Scientist: How does a binder grip a site where small alanines and a leucine lie on a helix among long polar side chains, beside a strand edge?

Colleague: It has to cover the nonpolar surface while replacing the hydrogen bonds that polar groups make with water. Here the target is a thioesterase from Hyphomicrobiales, possibly one domain of it, and the binder is a nanobody. All structures and binding effects are computed, not measured.

Scientist: The target sequence is: MAETGRIDISEVQVAYRDIDMHGFLHSHAYLAYAEAALLQFWRHRPRVEDEPLFVVRKVECGYHRGLKLDEIARLTVRIDKIGGRSVGFNVLIEVEKELAADVEMTWMAADPESREPAPLPEEIRDWLYQFLP

The starting nanobody, numbered sequentially along its chain, is: QVQLVESGGGSAQPGGSLRLSCAVSGSNIIDLVVGWFRQAPGKQRELVARILVDVNLKNYADSVKGRFTISRDNGWNTVYLQSNSLKPEDSAVYYCNVEPARVGLGSGYQYWGQGTQVTVSS

Structure prediction before any mutation:
């Protein structure tokens, strides 16, 4: 049986440029951090020829705790669902084991030229399977 | 073109520390993902730590988490790997790797350093 339940963890120290006037991380910066974590995760994918574009289809963020300057956020990338043309991610953002936010993000595969939906390449799909819960 | 100069390798006792440096020329590290990889004899090259420099986002292999710290100095265009609590299992040739932070069309370029030996013995 293929092994599942792999997780991808990254960390970022909250930077001054991301802090709002009240001393907390801007709400949209949570999304930026989640996308950065997904980018780093994505770099580990198998190389394929004629790879499709991946376009964000849906983003949903649940906010639970503010983040302050110099706190270290721990970002855990998980896969919720793998479709024929899409991937559903969940990025958990934690500080000192407290959940600060959970970011759900759906990517859709699309042809680079036509921009029409395209199938998720089989090699990438097989690799992503390892990260299902 | 992009060039990488690794330094800071050498010998250490178990529990000791080394600081590896990767000086980058030909590109600003803020546009890069910089990683440290290692390869022990008879083993595959493995990721140790990686940093997306612009946002200072870091990843670590499980085997080094809590012991190693990757960091940047944008002013010197250099990425460091502070390697603490060294174990004999950490002995390997350590390589610096860079690639564009933005994943472009087709395969992105990668550049590798020559490697620096880390040897941990009692």
């Amino acid at each position: 049986m293929a092994e599942t339940g792999r997780i991808d963890i990254s960390e970022v120290q909250v930077a001054y440029r991301d802090i709002d006037m009240h001393g907390f991380l801007h709400s949209h910066a949570y999304l930026a951090y989640a996308e950065a974590a997904l980018l780093q995760f994505w770099r580990h994918r198998p190389r394929v020829e004629d790879e499709p574009l991946f376009v964000v289809r849906k983003v949903e963020c649940g906010y639970h705790r503010g983040l302050k300057l110099d706190e270290i956020a721990r970002l855990t990338v998980r896969i919720d669902k793998i479709g024929g043309r899409s991937v559903g991610f969940n990025v958990l953002i934690e500080v000192e084991k407290e959940l600060a936010a959970d970011v759900e993000m759906t990517w859709m595969a699309a042809d680079p030229e036509s921009r029409e939906p395209a199938p998720l390449p089989e090699e990438i799909r097989d690799w992503l399977y390892q990260f299902l819960p | 073109q992009v060039q990488l100069v690794e330094s800071g390798g050498g010998s250490a006792q178990p529990g000791g520390s080394l600081r590896l440096s990767c000086a980058v020329s030909g590109s600003n590290i803020i546009d890069l993902v910089v990683g440290w990889f290692r390869q022990a004899p008879g083993k595959q090259r493995e990721l140790v730590a990686r940093i997306l420099v612009d946002v200072n986002l870091k990843n670590y292999a499980d085997s080094v988490k809590g012991r190693f710290t990757i960091s940047r100095d944008n002013g010197w265009n250099t990425v460091y790997l502070q390697s603490n609590s060294l174990k004999p299992e950490d002995s390997a040739v350590y390589y610096c790797n860079v690639e564009p932070a933005r994943v472009g069309l087709g395969s992105g370029y990668q550049y590798w350093g020559q490697g620096t030996q880390v040897t941990v013995s009692s």

The first variant changes the binder's CDR2: L to Y at position 52, N to M at 56 and N to Q at 59. L52 rests on target A36 and Q40, N56 grazes the strand, and N59 hydrogen-bonds to target Q40 and the I9 backbone. Is predicted binding worse than at the start?

Colleague: Yes, far worse, with no reliable pose. Larger side chains at 52 and 59 may crowd the interface, but no single mutation can be blamed.

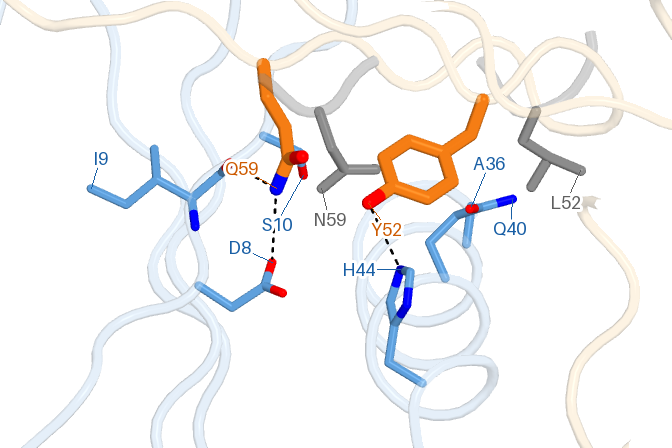
Binder N to Q at 59 and L to Y at 52 near target I9, A36 and Q40, with old side chains gray, new ones orange and target residues blue. Only one of the repeated predictions is pictured each time, with dashes for its possible hydrogen bonds; only those that persist from model to model count as bonds in the text.

Scientist: Next come V to T at position 33 in CDR1, L to F at 52 and K to M at 58. V33 touches target R43, L52 lies on the helix, and K58 pairs backbones with target E11. Is it true that predicted binding is poorer?

Colleague: Yes, much poorer, and the placement is uncertain. Both variants with a ring at 52 fare badly, suggesting limited room, though neither isolates it.

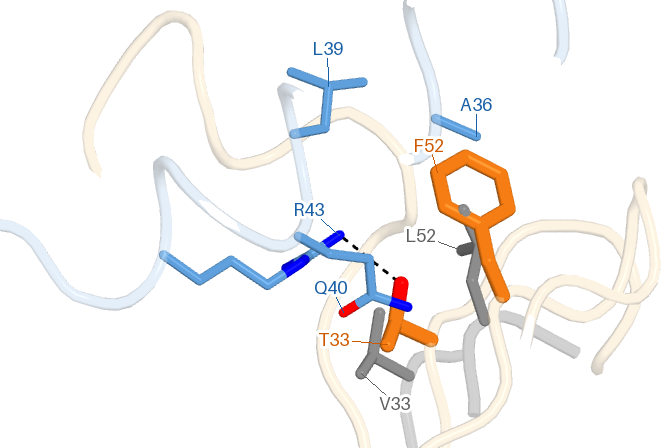
Binder L to F at 52 and V to T at 33, with target A36, L39, Q40 and R43.

Scientist: Take D to G at position 54 and, in CDR3, E to T at 99 and V to I at 103. D54 and E99 form salt bridges with target R17 and R43 respectively, and V103 touches target L39. Which way does predicted affinity move?

Colleague: Sharply downward, without a dependable pose. Removing both acidic partners of those arginines is a plausible cause.

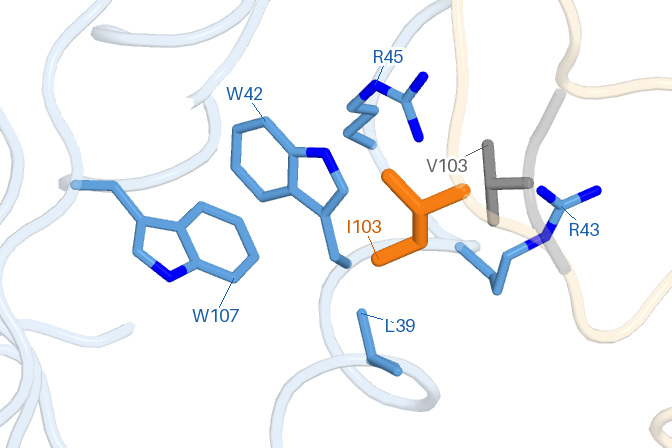
Binder V to I at 103, near target L39, W42 and R43.

Scientist: In CDR3, P100 hydrogen-bonds through its backbone to target R43, which binder R102 only brushes. Do P to L at position 100 and R to N at 102 leave predicted affinity intact?

Colleague: No, it drops. There is no trustworthy pose to explain why, but proline may help shape the loop.

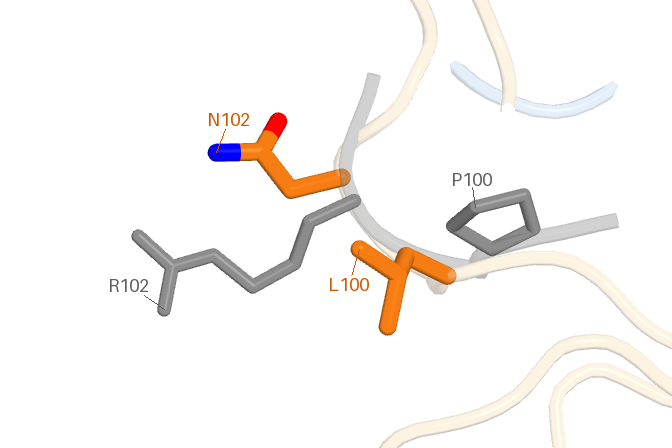
Binder P to L at 100 and R to N at 102.

Scientist: Is P to F at position 100 alone, at that same backbone contact, predicted to bind worse than the running best?

Colleague: Yes, worse, again with no settled pose. Both replacements remove proline's backbone constraint and add bulk, and either effect could matter. The starting design remains the running best.

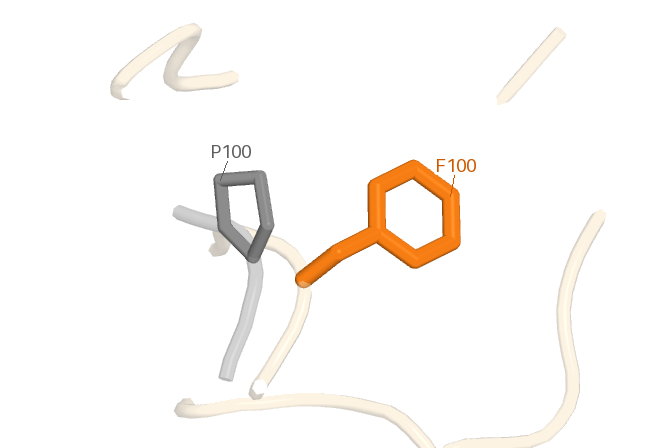
Binder P to F at 100.

Scientist: Consider N to G at position 56, where the asparagine skims target E11, V12 and Q13. Should I expect poorer binding?

Colleague: No, predicted binding is stronger, and this becomes the running best. G56 still makes little contact, but binder V33 gains packing against target Q40 and binder L105 against target L53, while binder N59 loses its bond to Q40. Glycine may let CDR2 turn more comfortably.

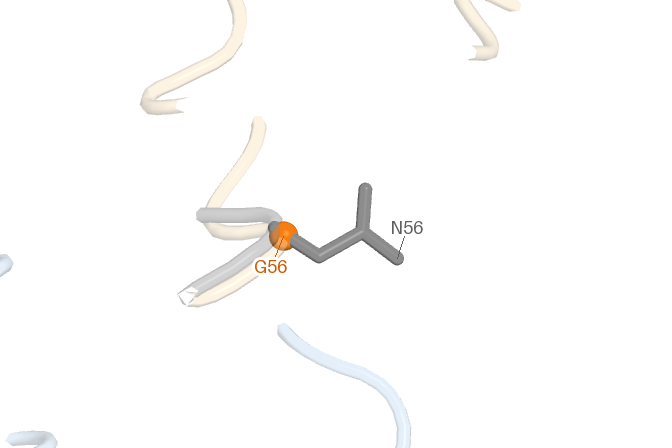
Binder N to G at 56.

Scientist: Binder V33 now lies against target Q40 and R43. Which direction does modelled affinity take with V to T at position 33?

Colleague: Upward, so the mutation is kept. T33 still touches R43 and adds a hydrogen bond to Q40, although the binder's L105 contact goes. A hydroxyl on a valine-sized side chain probably suits these polar neighbors. Its earlier poor showing may reflect the accompanying mutations.

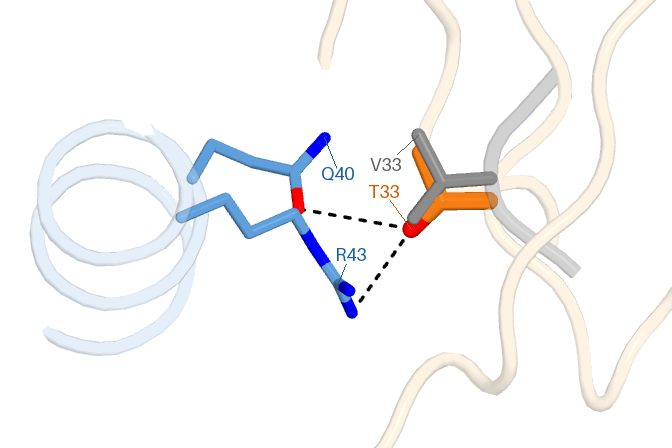
Binder V to T at 33, with target Q40 and R43.

Scientist: Does E to N at position 99, the salt-bridge partner of target R43, preserve predicted affinity?

Colleague: No, it falls steeply, and no clear pose emerges. Asparagine is shorter and neutral, so this lone mutation suggests that glutamate's charge, reach or both matter.

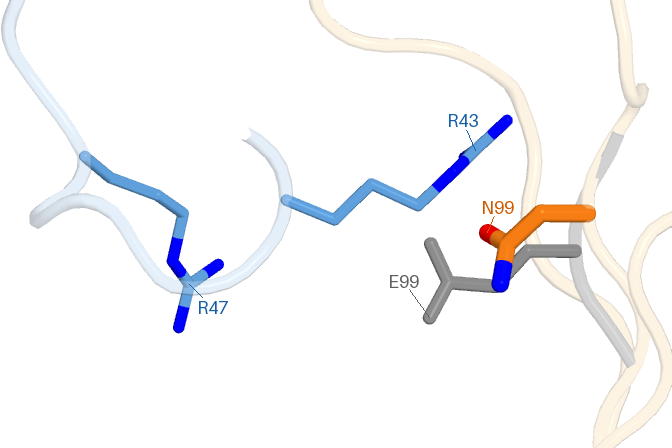
Binder E to N at 99, with target R43 and R47.

Scientist: Another variant has T to L at position 33, R to Y at 50 in CDR2 and D to Y at 54. The old residues bond to target Q40, H44 and R17 respectively. Is it a worse binder in the predictions?

Colleague: Yes, far worse, with its position unresolved. Bulky replacements probably disrupt several polar contacts together.

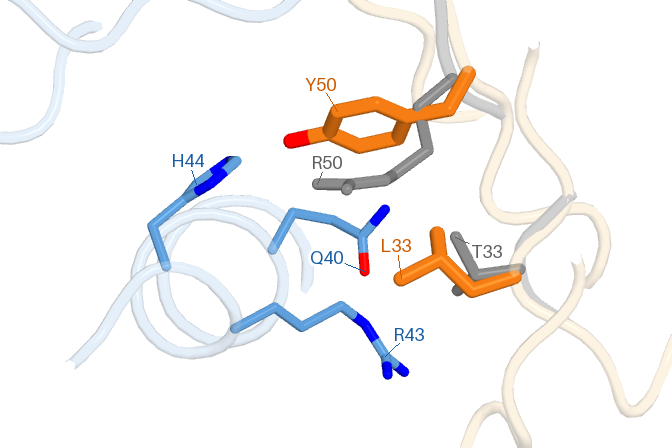
Binder R to Y at 50 and T to L at 33, laid onto the earlier pose beside target Q40, R43 and H44.

Scientist: Binder R102 hardly reaches target R43. Is it true that R to W at position 102 weakens predicted binding?

Colleague: Yes, it does. W102 settles against target L39, but that added contact doesn't explain the decline. The mutation is not kept.

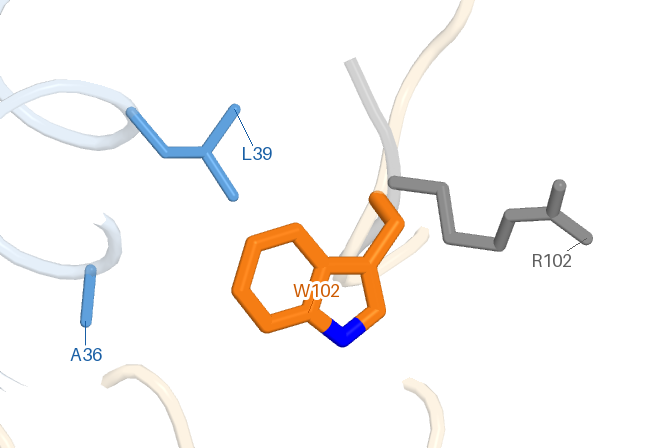
Binder R to W at 102, with target A36 and L39.

Scientist: Binder N59 hydrogen-bonds to the backbone of target I9. Where does predicted affinity go with N to G at position 59?

Colleague: Far downward. G59 scarcely meets I9, and binder A101 loses its backbone bond to target R43. Binder R50 gains contacts with target D8, S10 and Q40, apparently without compensating. The asparagine's amide seems to anchor the binder to the strand edge.

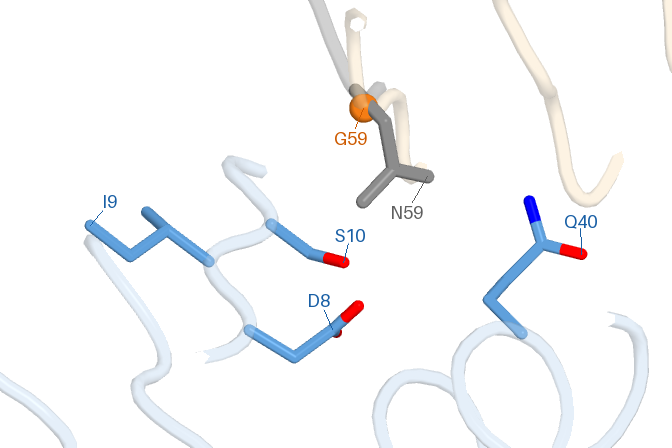
Binder N to G at 59, with target D8, I9, S10 and Q40.

Scientist: Now take V to L at position 55, L to Y at 57 and R to W at 102. In CDR2, V55 touches target Y33 and L57 nestles among target S10, A36, A37 and Q40, while CDR3's R102 grazes target R43. Does predicted affinity hold?

Colleague: No, it drops greatly, leaving no credible pose. Tyrosine may not fit between strand and helix, though the other mutations could contribute.

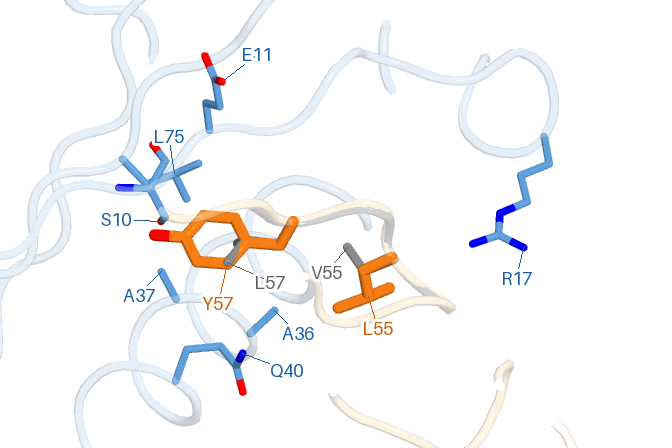
Binder L to Y at 57 and V to L at 55, laid onto the earlier pose near target S10, R17, A36 and A37.

Scientist: Within CDR3, combine R to W at position 102, V to T at 103 and G to Q at 104. R102 and V103 brush target R43, V103 also skims target L39, and G104 has no lasting contact. Is this variant predicted to bind worse?

Colleague: No, better, and all three are carried forward. W102 covers target E35, A36 and L39, while T103 stays peripheral. Q104 lies against target W42, L53 and F54, hydrogen-bonding through its own backbone to W42 and also to the backbone of F54. CDR2 gains packing, though binder T33 loses its bond to target Q40. Since tryptophan alone hurts, the gain probably depends on one or both neighboring mutations.

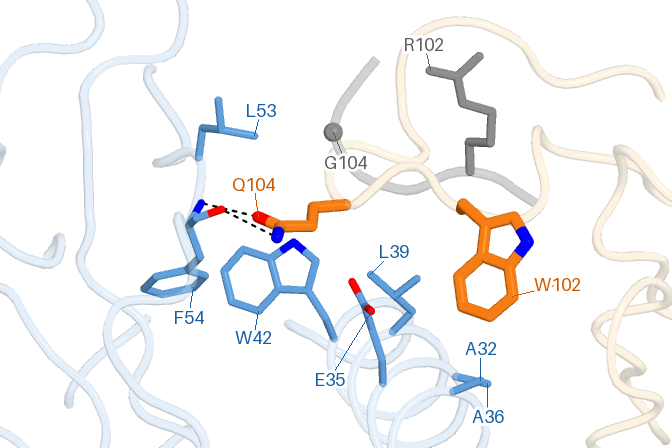
Binder G to Q at 104 and R to W at 102, with target E35, A36, L39, W42, L53 and F54.

Scientist: Binder L57 now reaches target L75 as well as S10, A36, A37 and Q40. Would you expect poorer binding from L to Y at position 57 alone?

Colleague: Yes, the prediction is far poorer, with no convincing pose. This isolates the tyrosine and supports the idea of a snug hollow over the alanines, too small for a ring and its hydroxyl.

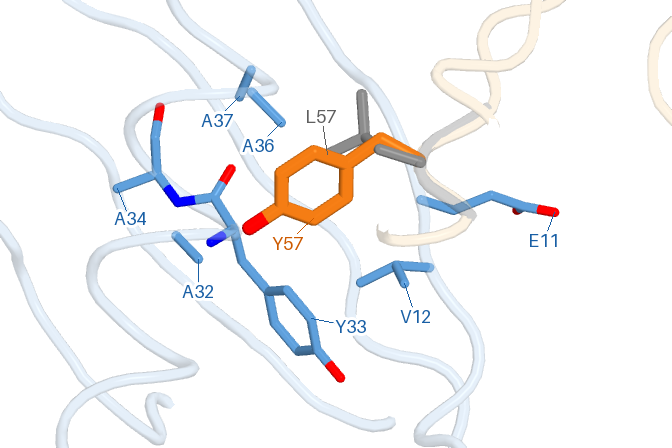
Binder L to Y at 57, laid onto the earlier pose near target V12, Y33, A36 and A37.

Scientist: What about I to N at position 30, L to V at 57 and A to P at 101? I30 in CDR1 grazes target R17, L57 fills that hollow, and the backbone of A101 in CDR3 bonds to target R43. Which way does computed affinity move?

Colleague: Steeply downward, and the pose is unreliable. Valine may underfill the hollow, or proline may distort CDR3, but the effects can't be separated.

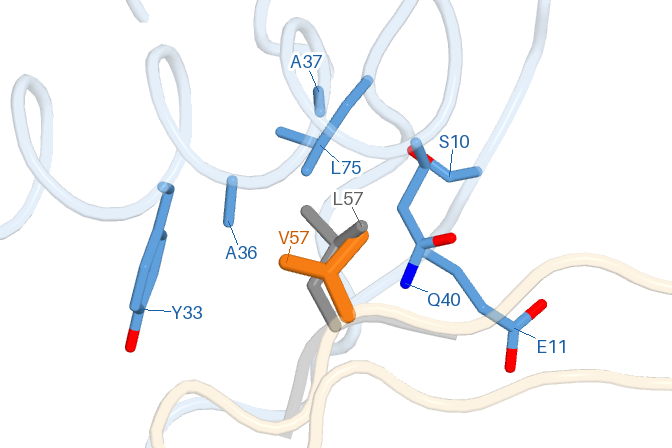
Binder L to V at 57, with target S10, A36, A37, Q40 and L75.

Scientist: Binder R50 leans on target Q40 and R43 and bonds to H44, while G106 in CDR3 just reaches R43. Do R to T at position 50 and G to P at 106 leave predicted affinity intact?

Colleague: It actually increases, giving a new running best. T50 touches Q40 and hydrogen-bonds to both Q40 and R43, while P106 makes no persistent contact. Binder framework L47 now meets target R43 and H44, and binder L57 reaches target V12, although binder P100 and A101 lose their backbone bonds to R43. Threonine may relieve crowding and charge repulsion near R43, and proline may stiffen the loop. Neither is tested alone.

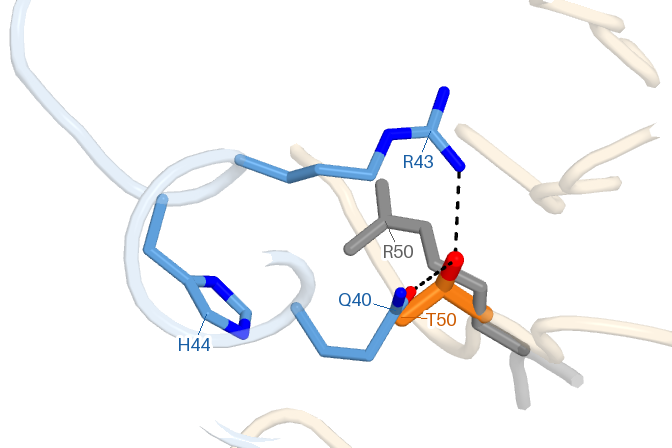
Binder R to T at 50, with target Q40, R43 and H44.

Scientist: I51 in CDR2 makes only glancing contact with target Q40. Is I to L at position 51 worse for predicted binding than the running best?

Colleague: No, they're comparable, and the running best stands. L51 has no regular contact, and binder T50 loses its packing on target Q40 and its bond to R43 at no evident cost.

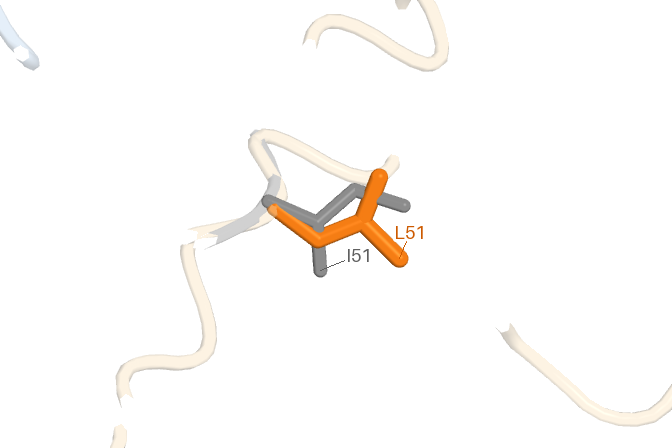
Binder I to L at 51.

Scientist: Which design is best overall?

Colleague: The one carrying T33, T50, G56, W102, T103, Q104 and P106. It has a confidently modelled interface and is predicted to bind far better than the start. Its sequence is: QVQLVESGGGSAQPGGSLRLSCAVSGSNIIDLTVGWFRQAPGKQRELVATILVDVGLKNYADSVKGRFTISRDNGWNTVYLQSNSLKPEDSAVYYCNVEPAWTQLPSGYQYWGQGTQVTVSS

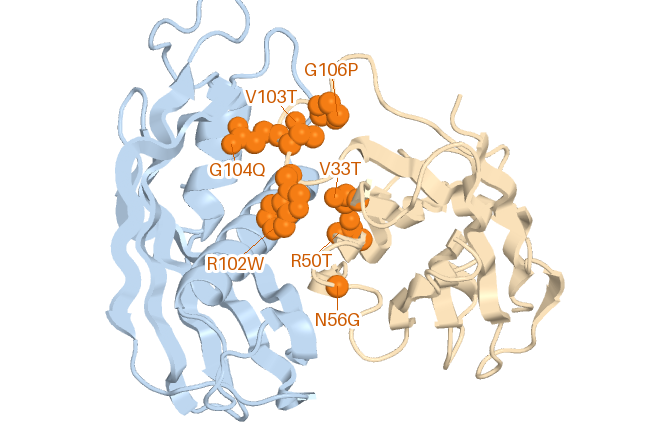
The final complex, with the target pale blue, the binder pale orange and side chains that differ from the start as orange spheres.

Scientist: So what does this target want from a binder?

Colleague: The predictions favor leucine at binder position 57 between the target's strand and helix, with the backbone at 58 and an asparagine at 59 securing the strand edge. Around target Q40 and R43, they favor glutamate at binder 99 and small hydroxyl-bearing side chains at 33 and 50, the latter tested only with proline at 106. They also favor glycine at 56, and W102, T103 and Q104 as a set that extends the interface toward target W42 and F54.

They argue against tyrosine at 57, bulky replacements for proline at 100, tryptophan at 102 on its own, and removing the amide at 59 or the acid at 99. Rings at 52 and loss of the aspartate at 54 also look unfavorable, though that evidence comes only from combined mutations.